The target was Hypoxic response protein 1, from Archaea.

Target sequence: MKVKDFMSKKIVSLDINSKLEEVARVMGERRIGSIVITEEGKPKGIITERDMVIKVIAKGLDYRNLKAKDIMSYPLITINKERSLEEAAEVMLTKGIRRLIVMDEKGEMVGIITTSDLARSLAKEENLLLRAIAMYYEEGY

Starting binder sequence: SEEEEEIKRIVEIFRELMKRFPGAEESIIKLLEAVAEGAPEEEIAKILLEMKDPDLMVYAYVLSKRLPKDPEQLKRIIEKLKE

This is the structural model for those sequences.
Amino acid sequence: MKVKDFMSKKIVSLDINSKLEEVARVMGERRIGSIVITEEGKPKGIITERDMVIKVIAKGLDYRNLKAKDIMSYPLITINKERSLEEAAEVMLTKGIRRLIVMDEKGEMVGIITTSDLARSLAKEENLLLRAIAMYYEEGY
Amino acid sequence: SEEEEEIKRIVEIFRELMKRFPGAEESIIKLLEAVAEGAPEEEIAKILLEMKDPDLMVYAYVLSKRLPKDPEQLKRIIEKLKE
């Protein structure tokens, strides 16, 4: 099973100079947990809902004075679309992250793969207990 | 050798899994021993369910696909993890 077979191709991005208010609004409106941050159309970083909590709210910062570049995680951690799910799991585990930016051979961003996508791979197995684990993960996690 | 380097990489991956999920060492070893013995997927799934942590179950299953097919290499990996 390859990364490209399970990745989300739906990529939402905002410019590095976007106001943090806009990042949060887009997250809420599109019901997404992360936004890719671009500079001149090139992926540079990522902001998650957890970043909003940890880097802004918990620190008592005024979000109205912040831009995406001020809190984004940089550099992006990536994987080639032709790599295996096992390799994606290794990177997520060793880096302590729950998502990877997926790149093609030309260095273009083509998707995002998450721990939830890894869980969906168990749903492809013939064994009913493995499928139940996948459903349990998706319902509560 | 290529074989020794691959074994070292796999051992490091599962040590990292054990580090992230403290207290799971015994259940991870049980999983690897079942794979080494050629256990059917139903037995593998039951071992995963006993882990009770959904993130651990997913990582353990997906990473188990990295294991070599050679039973001798599997036994060496398990021995190194028990050290």
């Amino acid at each position: 099973m390859k990364v490209k077979d399970f990745m989300s191709k739906k990529i939402v991005s905002l410019d590095i100079n976007s106001k943090l208010e806009e990042v949060a609004r887009v997250m809420g409106e599109r019901r997404i947990g992360s936004i890719v941050i671009t500079e001149e159309g090139k992926p540079k970083g990522i902001i998650t809902e957890r970043d909003m909590v940890i880097k802004v709210i918990a620190k008592g910062l005024d979000y109205r004075n912040l831009k995406a570049k001020d809190i984004m995680s940089y550099p992006l951690i990536t994987i080639n679309k032709e790599r295996s799910l096992e390799e994606a799991a290794e990177v997520m585990l060793t880096k302590g992250i729950r998502r990877l930016i997926v790149m093609d051979e030309k260095g273009e961003m083509v998707g995002i793969i998450t721990t939830s996508d890894l869980a969906r791979s168990l749903a492809k197995e013939e064994n009913l207990l493995l499928r139940a684990i996948a459903m349990y993960y998706e319902e509560g996690y | 050798s290529e074989e020794e380097e691959e074994i070292k990489r796999i051992v490091e991956i599962f040590r990292e899994l054990m580090k992230r999920f403290p207290g799971a060492e015994e259940s991870i070893i049980k999983l690897l021993e079942a794979v080494a013995e050629g256990a059917p997927e139903e037995e593998i799934a039951k071992i995963l369910l006993e882990m009770k942590d959904p993130d651990l179950m997913v990582y353990a299953y997906v990473l188990s696909k990295r294991l070599p097919k050679d039973p001798e290499q599997l036994k060496r990996i398990i021995e190194k993890l028990k050290e």

Every structure and outcome below was predicted by a model, and none was measured at the bench.

## Variant 1

The starting binder, the first reference, received p.Glu16Thr, p.Glu42Gln and p.Leu63Arg. Glu16 had rested on target Leu93 and Thr94, Glu42 had grazed target Asn127 and Leu129, and Leu63 had lain against target Ala89 and Glu90. Predicted binding was far weaker, and no reliable complex emerged. Arginine may have been too long and polar beside Ala89, though the other swaps could have contributed.

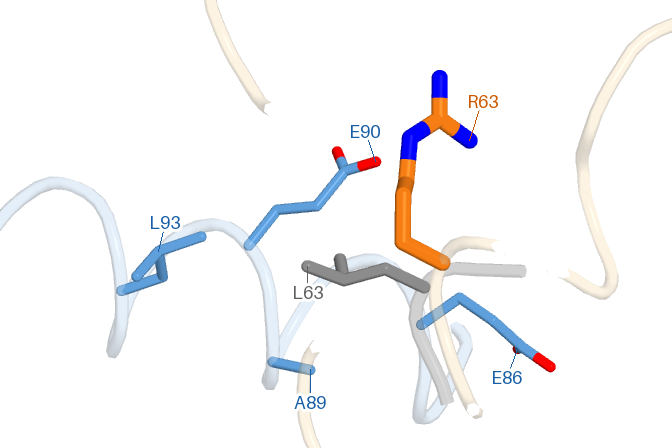
The p.Leu63Arg swap near target Glu86, Ala89, Glu90 and Leu93, with the old side chain gray, the new one orange and target residues blue. In every panel, a dashed line is a polar contact in that particular model; the text counts only contacts that most of the models share.

## Variant 2

This variant combined p.Glu16Tyr, beside target Leu93 and Thr94, with p.Pro54Asp, where proline had met target Tyr136, Tyr137 and Tyr141. Predicted affinity fell. Tyr16 added a hydrogen bond to the Thr94 backbone, but Asp54 lost Tyr141. Proline's nonpolar ring probably suited these tyrosines better than a charge.

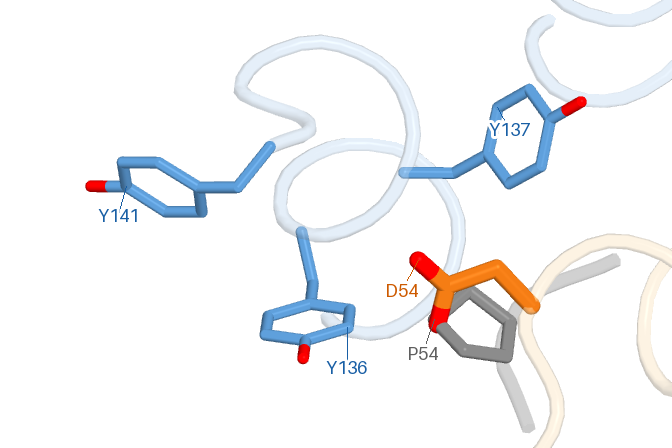
The p.Pro54Asp swap beside target Tyr136, Tyr137 and Tyr141.

## Variant 3

Next came p.Val35Lys, away from the target, and p.Val62Ile, where valine had touched target Leu85, Glu86 and Ala89. The pair was expected to enhance affinity and became the reference. Ile62 kept Glu86 and reached target Leu118 and Leu122, while binder Lys65 gained a salt bridge to target Glu125. Isoleucine's extra carbon plausibly filled nonpolar space, although neither swap was tested alone.

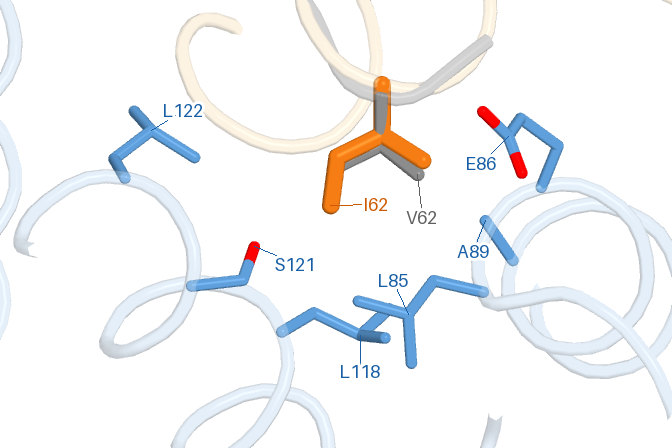
The p.Val62Ile swap among target Leu85, Glu86, Ala89, Leu118 and Leu122.

## Variant 4

The swaps were p.Arg9Tyr, p.Leu17Lys and p.Tyr59Asp. Arg9 had formed a salt bridge with target Glu90, Leu17 had touched target Leu93, and Tyr59 had covered target Ala89, Met92, Leu93 and Thr115. By the model, this variant was far less likely to bind. Its placement was uncertain, perhaps because charges now faced a largely nonpolar patch.

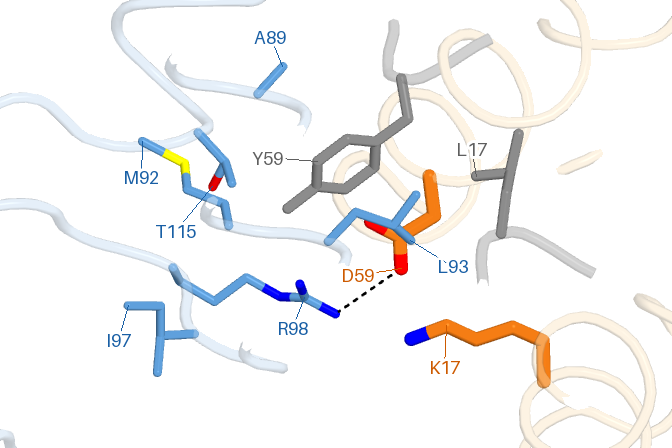
The p.Tyr59Asp and p.Leu17Lys swaps near target Ala89, Met92, Leu93 and Thr115.

## Variant 5

In helix 1, p.Glu16Pro and p.Leu17Glu replaced neighbors that both leaned on target Leu93. Predicted affinity fell sharply. Glu17 still touched Leu93, but Pro16 and binder Arg20 did not. Proline may have distorted the helix, and glutamate was probably a poor partner for leucine.

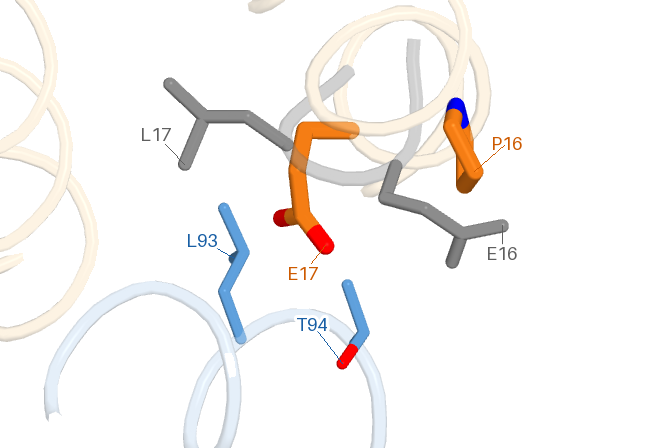
The p.Leu17Glu and p.Glu16Pro swaps by target Leu93 and Thr94.

## Variant 6

This variant carried p.Arg20Gln, p.Glu41Leu and p.Arg66Met. Arg20 had touched target Leu93, close to the like-charged target Arg98. Glu41 had met target Asn127, while Arg66 had contacted target Glu86 and formed a salt bridge with Glu90. Predicted binding was stronger, making this the reference.

Gln20 hydrogen-bonded to the Leu93 backbone, Leu41 added target Leu130, and Met66 kept Glu86 without the salt bridge. Less repulsion and more nonpolar contact probably outweighed that loss, but each swap's share was unresolved.

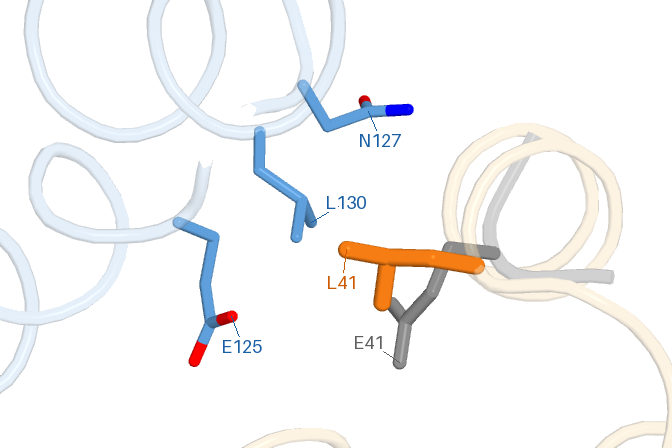
The p.Glu41Leu swap near target Glu125, Asn127 and Leu130.

## Variant 7

Here p.Glu6Leu and p.Glu12Lys, at positions without lasting target contact, joined p.Tyr59Phe, facing target Ala89, Met92 and Leu93. The combination was expected to reduce affinity greatly. Phe59 kept those partners and added Thr115, and Lys12 brushed target Thr94. Binder helix 3 lost contacts with target Leu129 and Leu130, for no evident reason.

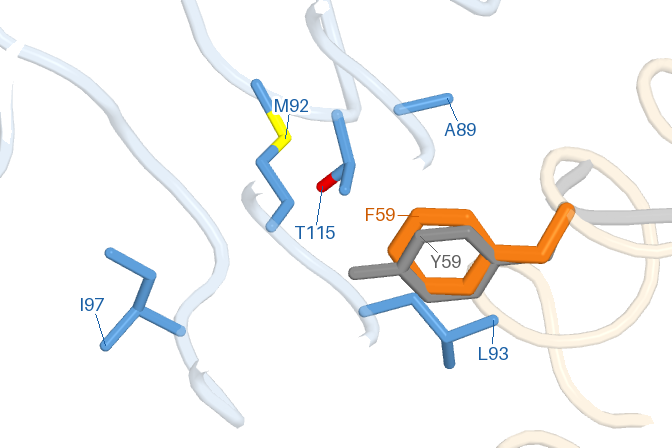
The p.Tyr59Phe swap near target Ala89, Met92, Leu93 and Thr115.

## Variant 8

In helix 4, p.Pro54Lys replaced the proline against the target's tyrosines, and p.Met57Phe the methionine against target Ile133. Predicted binding became much weaker. Phe57 reached more of the target, including Leu122, Ala134 and Tyr137, and Lys54 hydrogen-bonded to the target Gly140 backbone. However, Lys54 lost Tyr136, binder Asp55 lost its hydrogen bond to Tyr137, and binder Lys46 and Leu49 left target Leu129. The larger side chains may have displaced their neighbors.

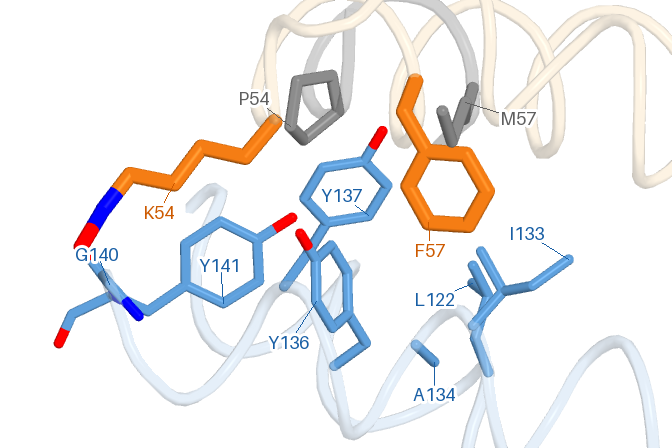
The p.Pro54Lys and p.Met57Phe swaps near target Ile133, Tyr136, Tyr137 and Tyr141.

## Variant 9

This variant paired p.Glu6Leu, outside the interface, with p.Tyr59Phe, over target Ala89, Met92 and Leu93. Predicted affinity was essentially unchanged, and the reference stood. Phe59 again added Thr115, while binder Pro54 lost target Tyr141. Variant 7 differed only by p.Glu12Lys, implicating that swap in the earlier decline.

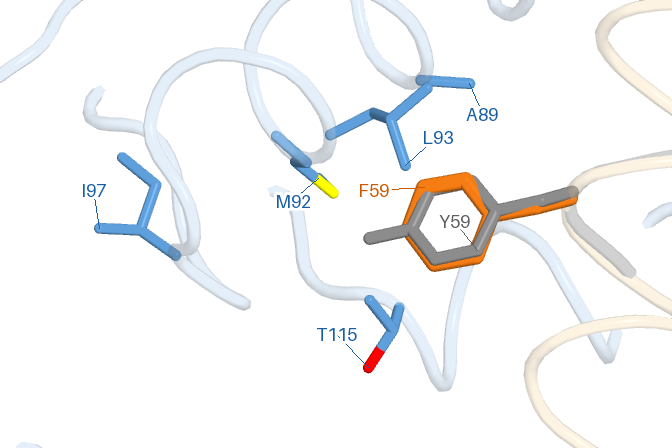
The p.Tyr59Phe swap facing target Ala89, Met92, Leu93 and Thr115.

## Variant 10

The swaps p.Phe14Tyr, p.Ser27Lys and p.Lys52Gly all replaced residues without stable target contacts. The model judged binding far less likely and settled on no dependable arrangement. Interface contacts offered no explanation; the binder's own fold may have suffered.

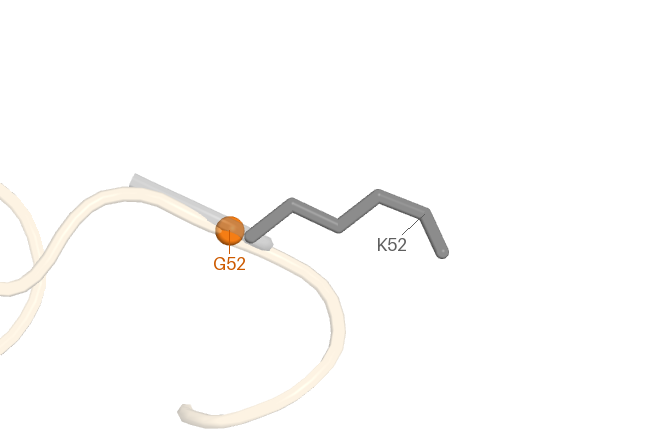
The p.Lys52Gly swap overlaid on the reference's pose, with no target residue close enough to draw.

## Variant 11

With p.Arg9Phe and p.Ile13Phe, rings replaced the arginine paired with target Glu90 and the isoleucine resting against it. Predicted affinity dropped steeply. Phe13 maintained contact, but Phe9 only skimmed Glu90. With Arg66 already gone, losing the remaining salt bridge to this glutamate may have been costly.

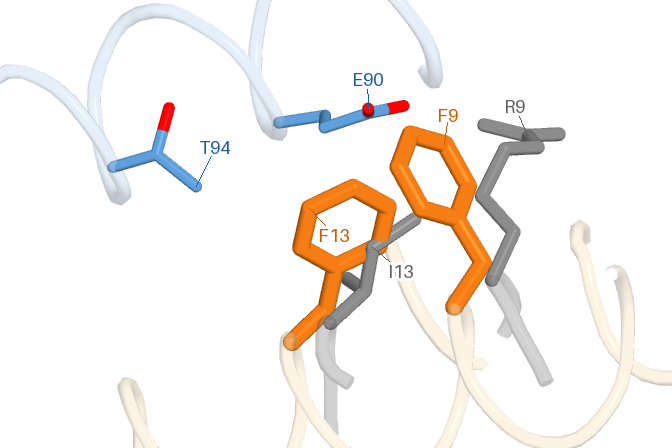
The p.Ile13Phe and p.Arg9Phe swaps near target Glu90 and Thr94.

## Variant 12

Outside the interface, p.Lys19Arg and p.Leu74Ile accompanied p.Tyr59Phe, at the target's Ala89, Met92 and Leu93 patch. Predicted binding held level, so the swaps were not kept. Phe59 preserved those contacts and touched Thr115, suggesting that the ring mattered more than the hydroxyl.

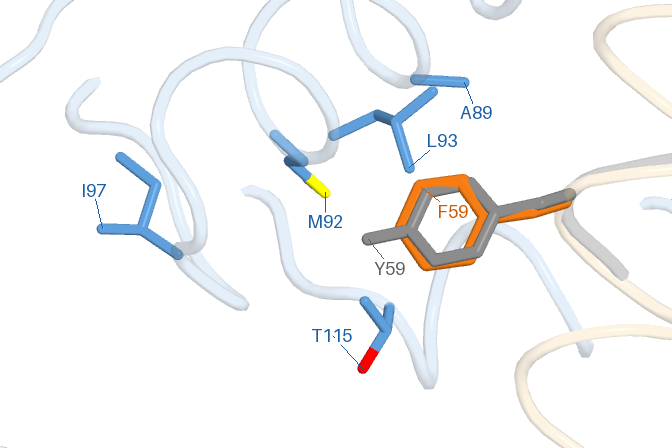
The p.Tyr59Phe swap against target Ala89, Met92, Leu93 and Thr115.

## Variant 13

At the same patch, p.Tyr59Phe was combined with p.Leu74Ile and p.Lys80Glu, both at helix 5 positions clear of the target. By the model, this variant was about as likely to bind as the reference, which was retained. Phe59 packed as before, and the charge reversal was probably tolerated because it stayed outside the interface.

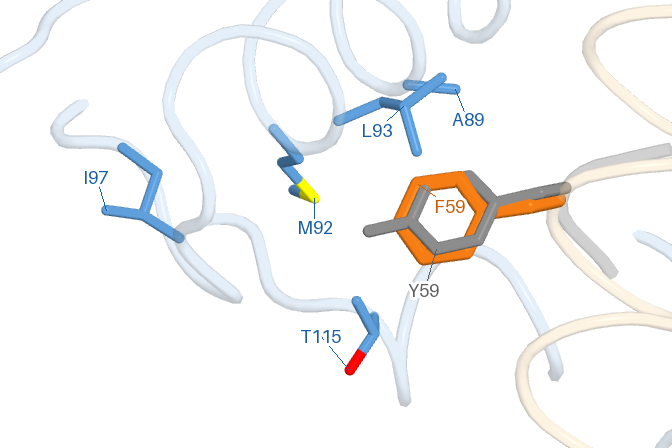
The p.Tyr59Phe swap beside target Ala89, Met92, Leu93 and Thr115.

## Variant 14

Next were p.Gln20Trp, p.Asp55Met and p.Ile62Lys. Gln20 had hydrogen-bonded to target Leu93, and Asp55 had engaged target Arg98, Tyr137 and Tyr141. Ile62 had sat among target Leu85, Glu86, Ala89 and Leu122. Predicted binding was far weaker, with no trustworthy pose. Removing polar partners while placing a charge among leucines was a plausible cause.

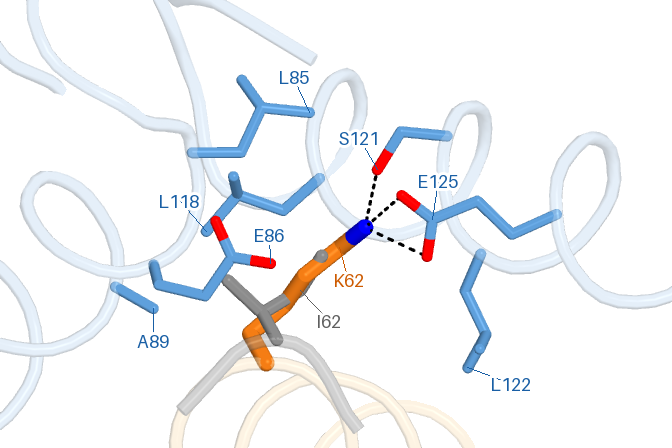
The p.Ile62Lys swap among target Leu85, Glu86, Ala89 and Leu122.

## Variant 15

The swaps p.Ala45Phe and p.Leu63Lys altered an alanine against target Leu129 and Leu130 and a leucine against target Ala89 and Glu90. A large reduction in affinity was expected, and the model could not place the binder reliably. Phenylalanine may have lacked room, and lysine, like arginine earlier, may have fitted position 63 poorly.

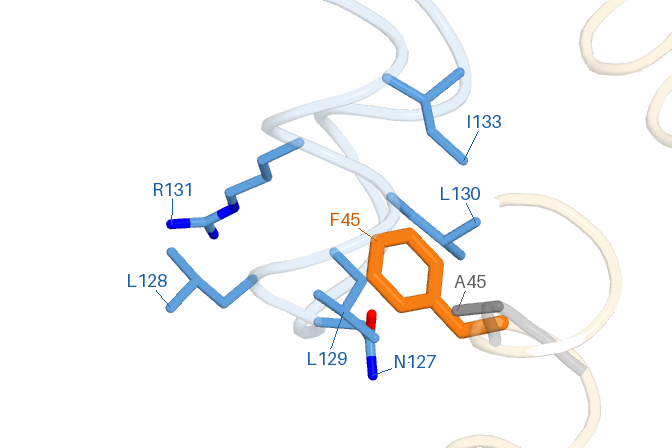
The p.Ala45Phe swap overlaid on the reference's pose, near target Asn127, Leu129, Leu130 and Ile133.

## Variant 16

This variant joined p.Arg9His, p.Phe21Ile and p.Tyr59Asn. Arg9 had paired with target Glu90, Phe21 had grazed target Leu93, and Tyr59 had covered target Ala89, Met92 and Leu93. Binding became far less likely by the model, which found no convincing complex. Mostly neutral histidine probably could not sustain the salt bridge, nor small, polar asparagine cover the patch.

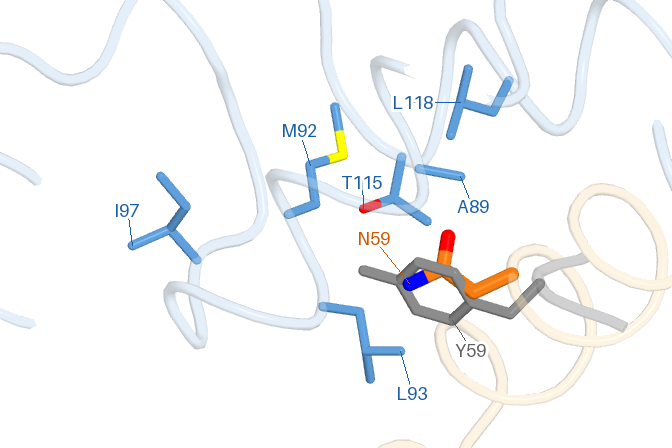
The p.Tyr59Asn swap near target Ala89, Met92, Leu93 and Thr115.

## Variant 17

The swaps were p.Leu49Glu, p.Tyr59Leu and p.Met66Lys. Leu49 had contacted target Leu129 and Ile133, Tyr59 the Ala89, Met92 and Leu93 patch, and Met66 target Glu86. Predicted affinity fell substantially. Lys66 formed a salt bridge with target Glu90, but Glu49 lost steady contact, and Leu59 touched only Ala89 and Thr115. The new ion pair apparently could not repay the lost nonpolar packing.

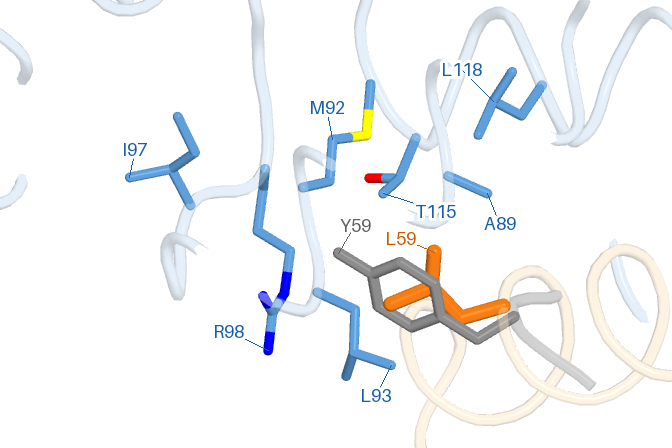
The p.Tyr59Leu swap near target Ala89, Met92, Leu93 and Thr115.

## What the predictions favored

Variant 6 was the best overall, with a confidently modelled interface and stronger predicted binding than the start. It carried p.Arg20Gln, p.Val35Lys, p.Glu41Leu, p.Val62Ile and p.Arg66Met.

Final binder sequence: SEEEEEIKRIVEIFRELMKQFPGAEESIIKLLEAKAEGAPLEEIAKILLEMKDPDLMVYAYILSKMLPKDPEQLKRIIEKLKE

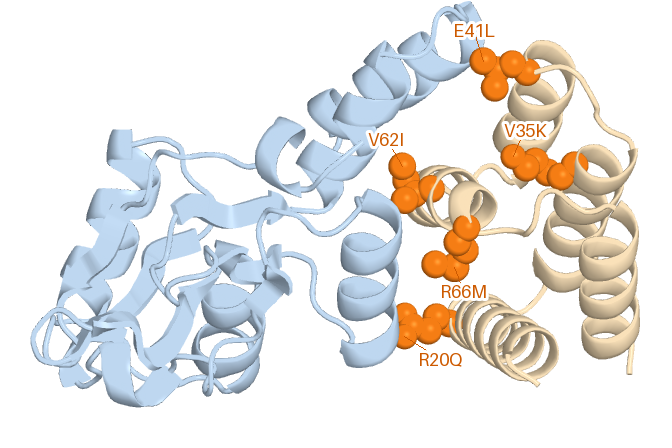
The final complex, with the target pale blue, the binder pale orange and side chains changed from the start as orange spheres.

The predictions favored a largely nonpolar binder helix 4: proline at 54 against the target's tyrosines, Met57 and Val58 near target Ile133 and Leu118, an aromatic ring at 59 over target Met92 and Leu93, and aliphatic residues at 62 and 63. Binder Tyr61, Leu41, small Ala45, Leu48 and Leu49 covered the target surface from Leu122 to Ile133, while binder Leu17 and neutral Gln20 met Leu93. The favored charges had partners: binder Arg9 with target Glu90, Asp55 with target Arg98, and Lys65 with target Glu125.

Because swaps came in groups, most individual preferences remained inferences. The predictions argued against charges at binder positions 17, 49, 54, 59, 62 and 63, added bulk at 45 and 57, proline at 16, lysine at 12 and the loss of Arg9.